# Reshaping a helical minibinder against a Knr4/Smi1-like protein

We begin with a 73-residue helical minibinder, modelled against the Knr4/Smi1-like domain-containing protein of Malaciobacter halophilus. None of these binders has been made or assayed, so every structure and binding effect is a computed prediction.

Target sequence: MNMLDIKSIKIKLEKLVEYYDGELKPTEEEINRLKSMNFPESYITFIKEFGWGLVLEDYLHLWEEPENSFSVYSNSLIHLENSTIFGENLSGEMLLFNNKSGEVLIVFANGEIEKKFSSFEKFIVYYLDYIIEIEEE

Starting binder: NIDQEILEGLKELAVKDAERSVAHLAGNPKLQEIMLKELAKFKEDVKKAKNFDELAAIKKKFYRIYRKLRKAQ

This is the structural model for those sequences.
Amino acid sequence: MNMLDIKSIKIKLEKLVEYYDGELKPTEEEINRLKSMNFPESYITFIKEFGWGLVLEDYLHLWEEPENSFSVYSNSLIHLENSTIFGENLSGEMLLFNNKSGEVLIVFANGEIEKKFSSFEKFIVYYLDYIIEIEEE
Amino acid sequence: NIDQEILEGLKELAVKDAERSVAHLAGNPKLQEIMLKELAKFKEDVKKAKNFDELAAIKKKFYRIYRKLRKAQ
């Protein structure tokens, strides 16, 4: 089980304060719905603590209404089978959970996989560090 | 063609998400009125987008306006 390190995430978000917006928080009903869809506990912890929606301006948009990947992508894209789109960046990349493994996929808009992470915790640590590095140059 | 089918699906989701974002402004009717005008323009631009990059640019412009106006409140 991959545990979300809230203190570390908070420190990283403080470095991104001009982009961060945690005002929109999920309701208990919305959290319960995500739990019934077997969303990873680390993701649920993240959105409860830090919010969803436009959490990091252009970099991170977490969807209030996640979508099965095949509602958008052709079912001919077998590598996205049993995946759920939970967010995006506004450069056109999509963020998916594999529903069986809990892996996180960064996917180009056309459905090709750019990067995989074994868990949401590993994804979000990598991704926040990536944004911090870009912003520091 | 498969990319065009994906693009149309992404357009539908983009409009739904933009509508939800504007609905969150109900507590600030003046701001919501401004963003309803931006939403109408966004929907027209989305209709005309020919590829993934154009759609991404249209979304980025809309949400930057949205966030900027929310932060000014």
């Amino acid at each position: 089980m991959n545990m979300l390190d809230i203190k570390s995430i908070k420190i990283k978000l403080e470095k991104l304060v001009e982009y961060y917006d945690g005002e929109l928080k999920p309701t208990e009903e919305e959290i319960n719905r995500l739990k019934s869809m077997n969303f990873p506990e680390s993701y649920i912890t993240f959105i409860k603590e830090f919010g969803w929606g436009l959490v990091l301006e252009d970099y991170l948009h977490l969807w209030e209404e996640p979508e099965n990947s095949f509602s958008v992508y052709s079912n001919s894209l077998i590598h996205l089978e049993n995946s759920t789109i939970f967010g995006e960046n506004l450069s056109g990349e999509m963020l998916l959970f594999n529903n069986k493994s809990g892996e996180v996929l960064i996917v180009f808009a056309n459905g090709e996989i750019e990067k995989k992470f074994s868990s949401f915790e590993k994804f979000i640590v990598y991704y926040l560090d990536y944004i911090i590095e870009i912003e520091e140059e | 063609n498969i990319d065009q089918e994906i693009l149309e699906g992404l357009k539908e989701l983009a409009v739904k998400d933009a509508e939800r974002s504007v609905a969150h402004l109900a507590g600030n009717p003046k701001l919501q009125e401004i963003m309803l005008k931006e939403l109408a323009k966004f929907k027209e631009d989305v209709k005309k987008a020919k590829n993934f990059d154009e759609l991404a640019a249209i979304k980025k412009k809309f949400y930057r306006i949205y966030r900027k106006l929310r932060k000014a409140q």

The binder rests on the target through its first and third helices. Along helix 1, I6, L10 and L13 cover a largely hydrophobic patch that includes the target's W63, V72, Y73 and M94. On helix 3, F52 lies against target A109 and N110, and Y63 against target L54, H61 and L90. Nearby, the binder's K59, R64, R67 and R70 form salt bridges with acidic target residues.

In each round, we compare a variant with the parent sequence, meaning the best design so far.

## Round 1: I2->Q and D17->R

With I2->Q and D17->R together, predicted affinity increases. At position 2, nonpolar contact with the target's S74 and L77 gives way to hydrogen bonds with its S74 and S76. The old D17 hydrogen-bonds to target H61 but sits near the like charge of target E88. Arginine instead lies against target W63 and forms salt bridges with E65 and E67. The binder's K16 and R20 gain salt bridges too.

Relief of charge repulsion is a plausible explanation, although we cannot divide the credit between the substitutions. Both are carried into the new parent sequence.

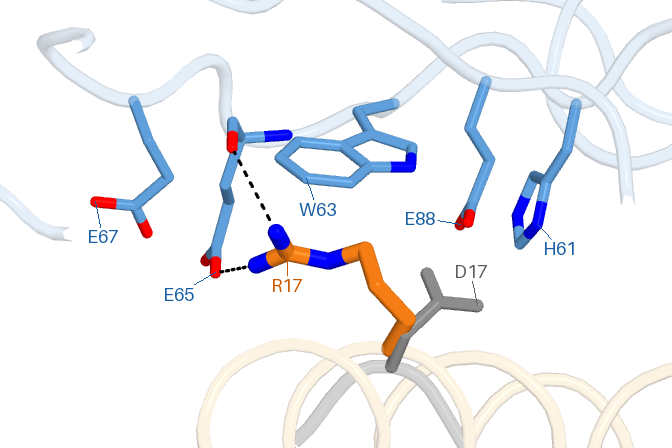
D17->R near target H61, W63, E65, E67 and E88, with the old side chain gray, the new one orange and target residues blue. In every panel, a dashed line is a polar contact in that particular model; only those that persist from model to model count as bonds in the text.

## Round 2: L10->R and Y63->M

Combining L10->R with Y63->M sharply decreases predicted affinity. The variant cannot be placed reliably on the target, so we have no new contacts to read. In the parent sequence, L10 covers target V72 and M94, and Y63 meets target L54, H61 and L90. Putting a charge into the first patch or taking a ring from the second could each be costly. Neither substitution is kept.

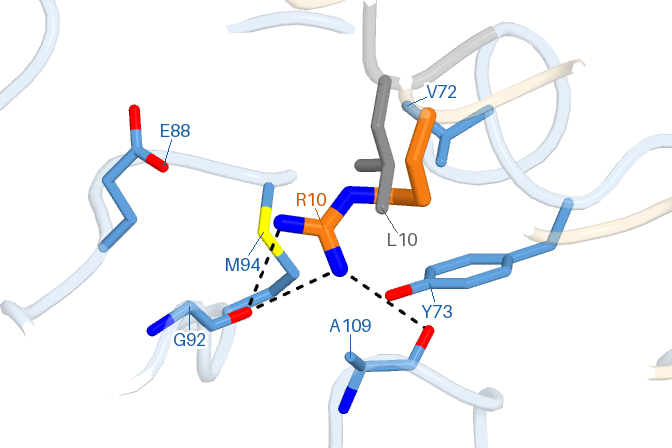
L10->R with target V72, Y73, E88, G92, M94 and A109.

## Round 3: R17->E

R17->E leaves predicted affinity about the same. Glutamate still touches target W63, though the salt bridges to target E65 and E67 disappear. Tolerance of a charge reversal suggests that those bridges contribute little on balance. Perhaps what matters is a side chain longer than aspartate that can lie along the tryptophan. The parent sequence keeps R17.

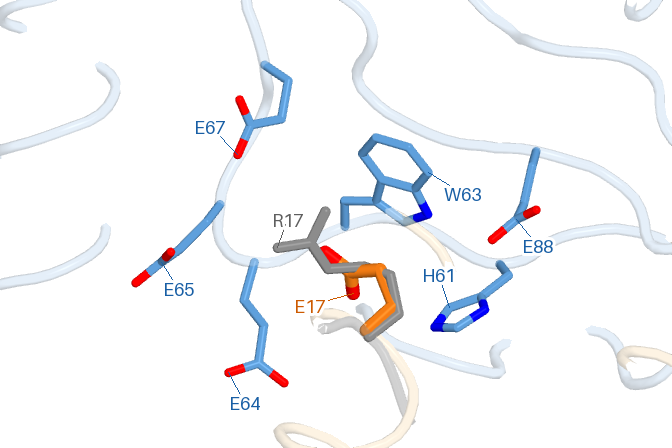
R17->E among target H61, W63, E64, E65, E67 and E88.

## Round 4: K16->L

When we make K16->L, predicted affinity decreases. Lysine pairs with target E67, whereas leucine finds no lasting partner. The neighbouring R17 also loses its bridge to target E65, and R20 its bridges to target E30 and E64. This acidic stretch seems to favor a charged side chain at position 16, so lysine stays.

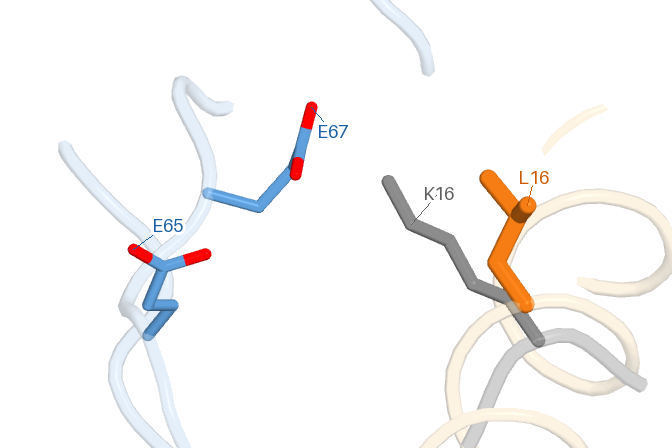
K16->L beside target E65 and E67.

## Round 5: Q2->F and L10->W

Q2->F and L10->W bring a large decrease in predicted affinity. Phenylalanine gives up the hydrogen bonds to target S74 and S76 and makes no stable contact in return. Tryptophan retains target V72 and M94 and reaches G92 and A109, but the binder's F52 loses contact with target N110, and K59 with target L90. The bulky ring may be unsettling helix 3, although either substitution could be responsible. We discard both.

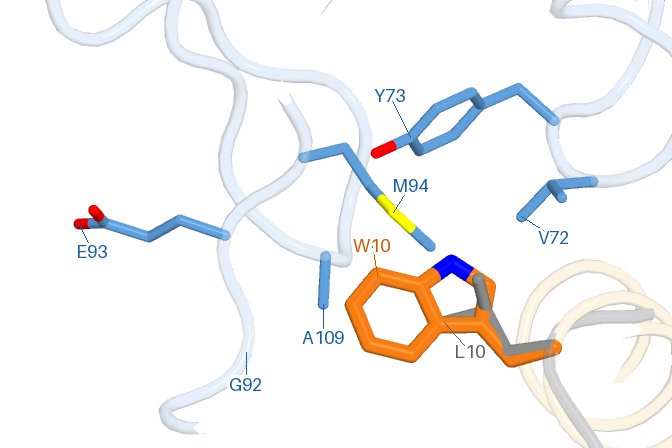
L10->W with target V72, Y73, G92, E93, M94 and A109.

## Round 6: Q2->W and L13->I

For the pair Q2->W and L13->I, predicted affinity decreases. Tryptophan leans against target S76 without glutamine's hydrogen bonds. Isoleucine touches the same target residues as leucine, W63, E67 and V72, but nearby L10 loses target M94. The cost might come from the missing hydrogen bonds, or from isoleucine's branch near the backbone altering the fit. The parent sequence stands.

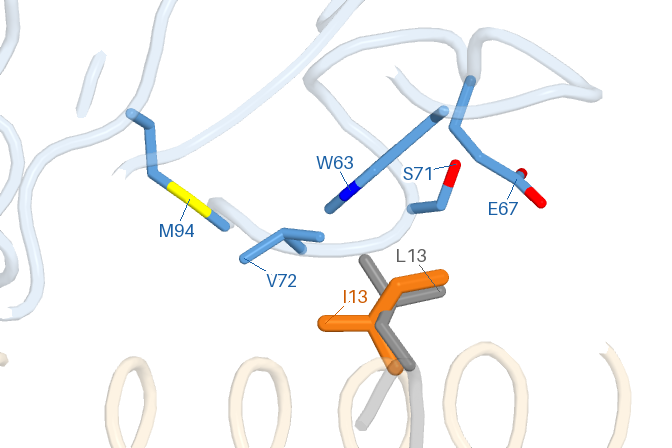
L13->I with target W63, E67, S71, V72 and M94.

## Round 7: L13->M

L13->M makes no appreciable difference to predicted affinity. Methionine takes over leucine's contacts with target W63, E67 and V72, so a flexible hydrophobic chain of similar size appears to serve equally well. The bridges from binder R17 to target E65 and from R20 to target E30 vanish, which suggests that they are dispensable. We continue with L13.

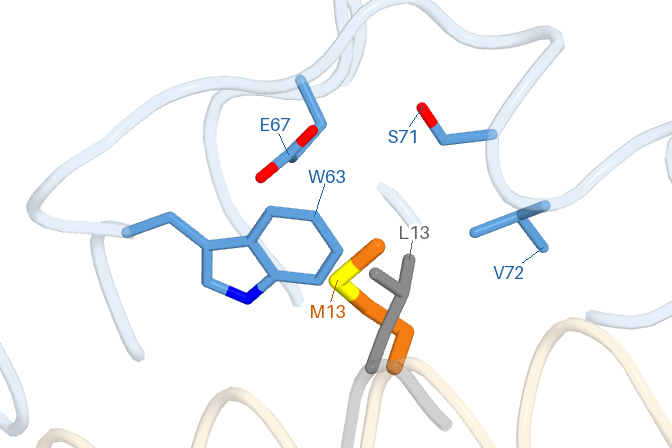
L13->M with target W63, E67, S71 and V72.

## Round 8: F52->Y and K60->H

Predicted affinity decreases steeply with F52->Y and K60->H. Tyrosine keeps phenylalanine's contacts with target A109 and N110. Histidine stays against target D58 and hydrogen-bonds to it, but loses lysine's contact with target L90. A shorter, mostly neutral side chain may suit this acidic area less well, or tyrosine's hydroxyl may be awkward to accommodate. These modest contact changes do not explain so large a loss. Both substitutions are dropped.

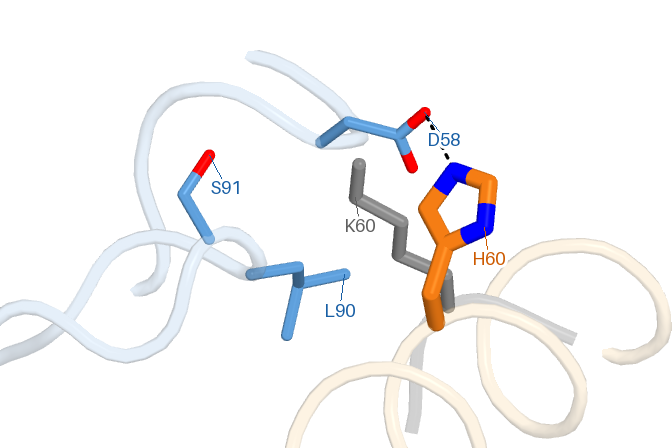
K60->H near target D58, L90 and S91.

## Round 9: S21->L

S21->L increases predicted affinity. Serine has no persistent contact with the target, while leucine reaches target W52, and the binder's H24, a helical turn away, now meets that ring too. Covering an aromatic surface with a nonpolar side chain is the likely benefit, and leucine also favors a helix more than serine does. The gain comes even though R17 again loses its bridge to target E65, and R20 its bridge to target E30. L21 joins Q2 and R17 in the parent sequence.

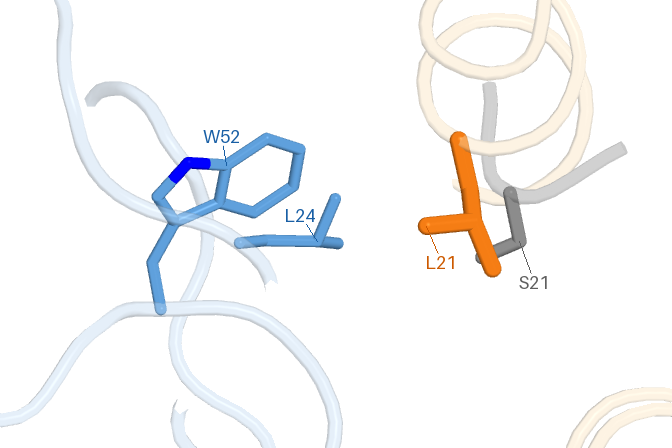
S21->L beside target L24 and W52.

## Round 10: Y63->R

With Y63->R, we see predicted affinity decrease. Arginine keeps contact with target L54 and gains a salt bridge to target E88, but gives up H61 and L90. A broad ring probably fills this site better than a slender charged chain, and the binder's K59 already offers E88 a partner in the parent sequence. Y63 remains.

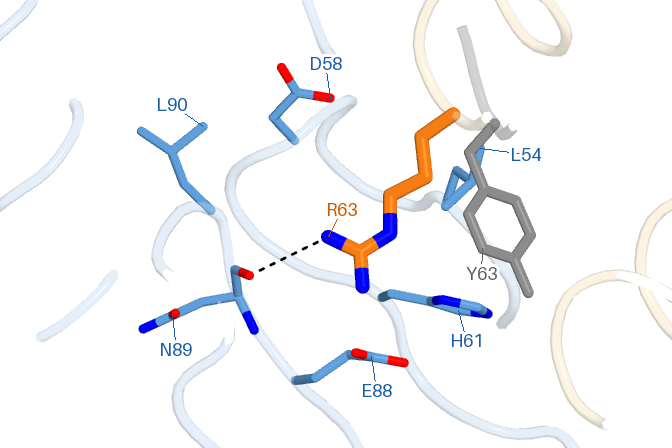
Y63->R among target L54, D58, H61, E88, N89 and L90.

## Round 11: A56->N and R70->K

Together, A56->N and R70->K leave predicted affinity essentially unchanged. Alanine only grazes the target, whereas asparagine hydrogen-bonds to the backbone of target L90 and G92. Lysine preserves arginine's salt bridge to target D21 and adds a bridge to E23. Meanwhile, the binder's K60 loses contact with target D58. The new polar contacts may merely replace interactions with water, and neither substitution is adopted.

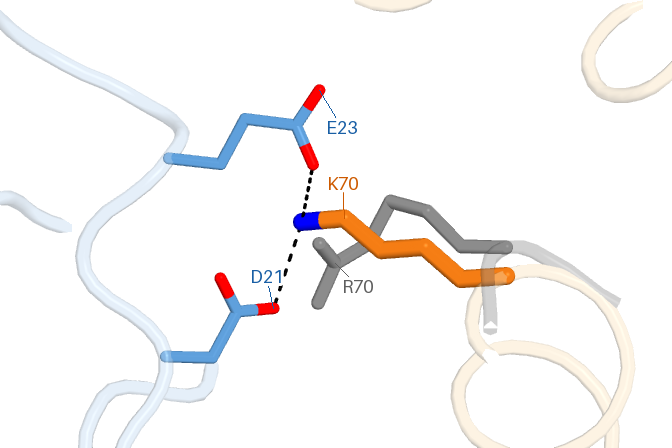
R70->K beside target D21 and E23.

## Round 12: Q32->Y and R70->K

Predicted affinity holds steady under Q32->Y and R70->K. Position 32 is on helix 2, where neither glutamine nor tyrosine engages the target. Lysine at 70 again pairs with target D21 and E23, so either positive side chain seems adequate there. The parent sequence is unchanged.

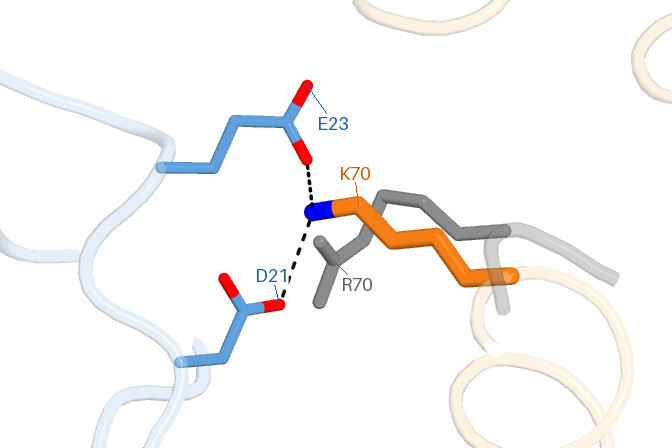
R70->K with target D21 and E23.

## Round 13: A56->N

On its own, A56->N has little effect on predicted affinity. The hydrogen bonds to the backbone of target L90 and G92 return, and binder K60 again loses target D58. That trade, or the cost of stripping water from an amide, may cancel the benefit. Alanine stays.

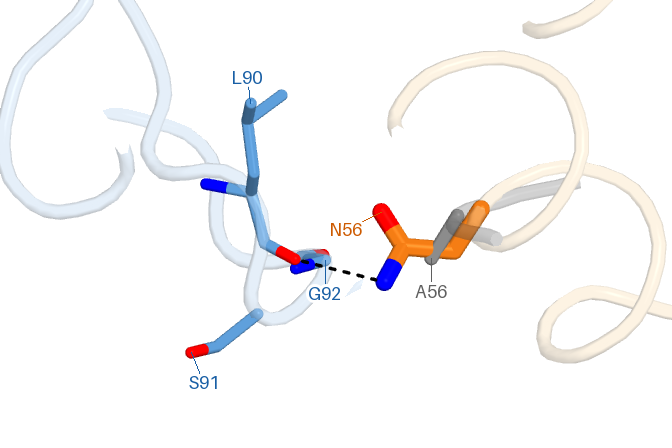
A56->N near target L90, S91 and G92.

## Round 14: I6->V and R17->S

After I6->V and R17->S, predicted affinity decreases substantially. The smaller valine keeps target N110 but exchanges Y73 for L77. Serine still touches target W63, yet loses arginine's salt bridges to target E64 and E67 and its hydrogen bond to the E65 backbone. The binder's H24 also leaves target W52.

Since glutamate is tolerated at 17 in an earlier parent sequence, lost charge is unlikely to be the whole explanation. Reduced side-chain bulk at either position may matter. We keep I6 and R17.

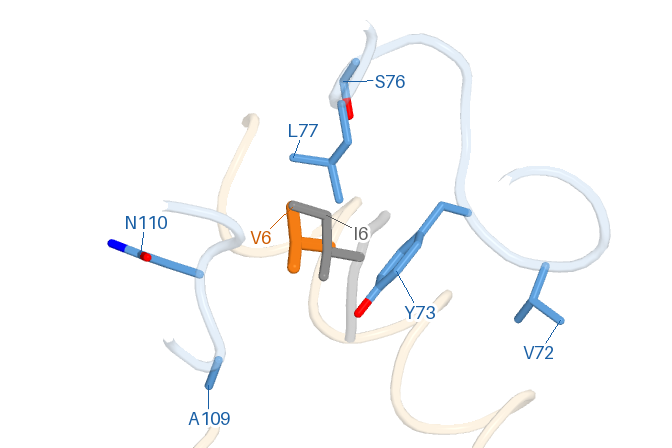
I6->V with target V72, Y73, S76, L77, A109 and N110.

## Round 15: K71->R

K71->R keeps predicted affinity roughly level. Lysine only brushes target E18, and arginine makes similarly faint contact with target E18, Y19 and Y20. Exchanging positive side chains at this fringe apparently changes little, so K71 is retained.

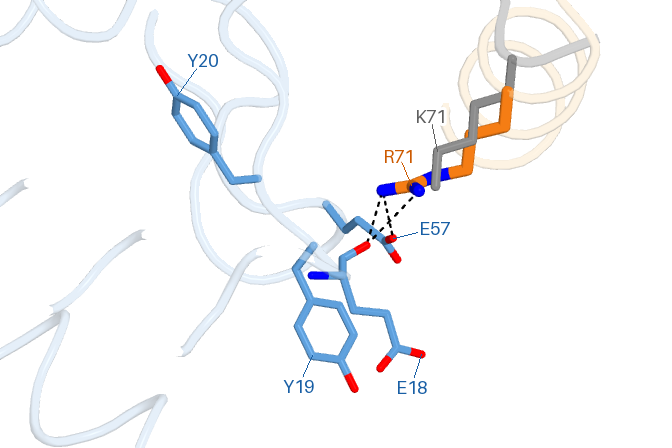
K71->R near target E18, Y19, Y20 and E57.

## Round 16: Q2->E

Q2->E produces no clear shift in predicted affinity. Like glutamine, glutamate hydrogen-bonds to target S76, and it also rests against that residue. A hydrogen-bond acceptor of this length seems to suffice, charged or neutral. Q2 stays.

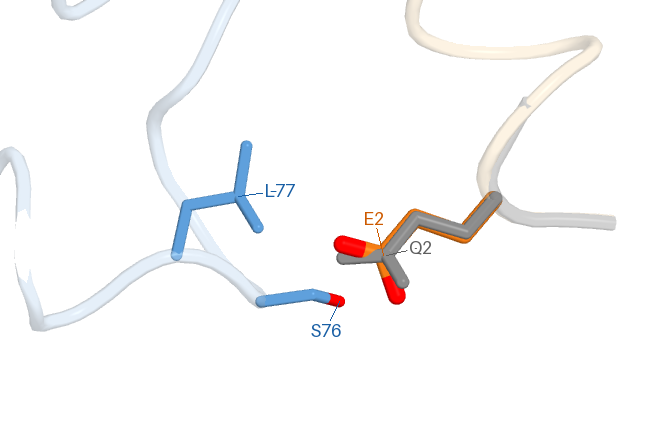
Q2->E beside target S76 and L77.

## I2->Q, D17->R and S21->L

The best design overall comes from round 9 and carries these three substitutions, all on helix 1. Its predicted affinity is far higher than that of the starting binder, and its interface is modelled with confidence.

Final binder: NQDQEILEGLKELAVKRAERLVAHLAGNPKLQEIMLKELAKFKEDVKKAKNFDELAAIKKKFYRIYRKLRKAQ

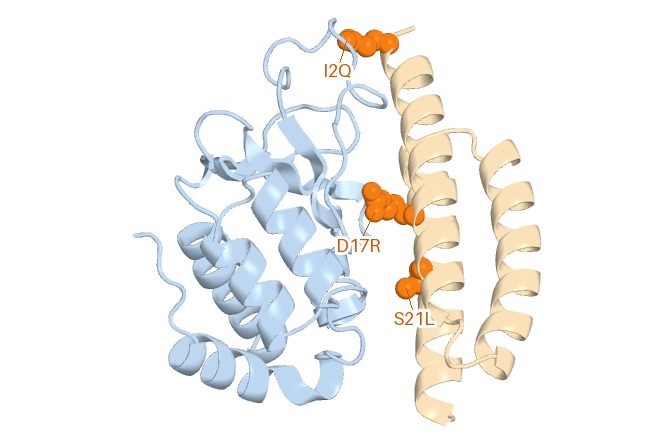
The final complex, with the target pale blue, the binder pale orange and side chains that differ from the start as orange spheres.

## What this target wants from a binder

The predictions favor a hydrophobic stripe along helix 1: I6 against target Y73, L10 against target V72 and M94, leucine or methionine at 13 against target W63, and L21 against target W52. Beside that stripe, they favor lysine at 16 for target E67, a long side chain at 17, and a polar partner for target S76 at position 2.

On helix 3, the favored design keeps the aromatic Y63 against target L54, H61 and L90, and F52 against target A109 and N110. Its K59, K60, R64, R67 and R70 face acidic parts of the target, although none of these is changed alone.

The predictions argue against leucine at 16 and arginine at 63. More tentatively, because the evidence comes from paired substitutions, they discourage aromatics at 2, charge or extra bulk at 10, isoleucine at 13, shrinking 6 and 17, and combining Y52 with H60. Extra polar contacts at the margins bring no clear predicted gain, while the clearest gain from a single substitution comes from covering the target's W52.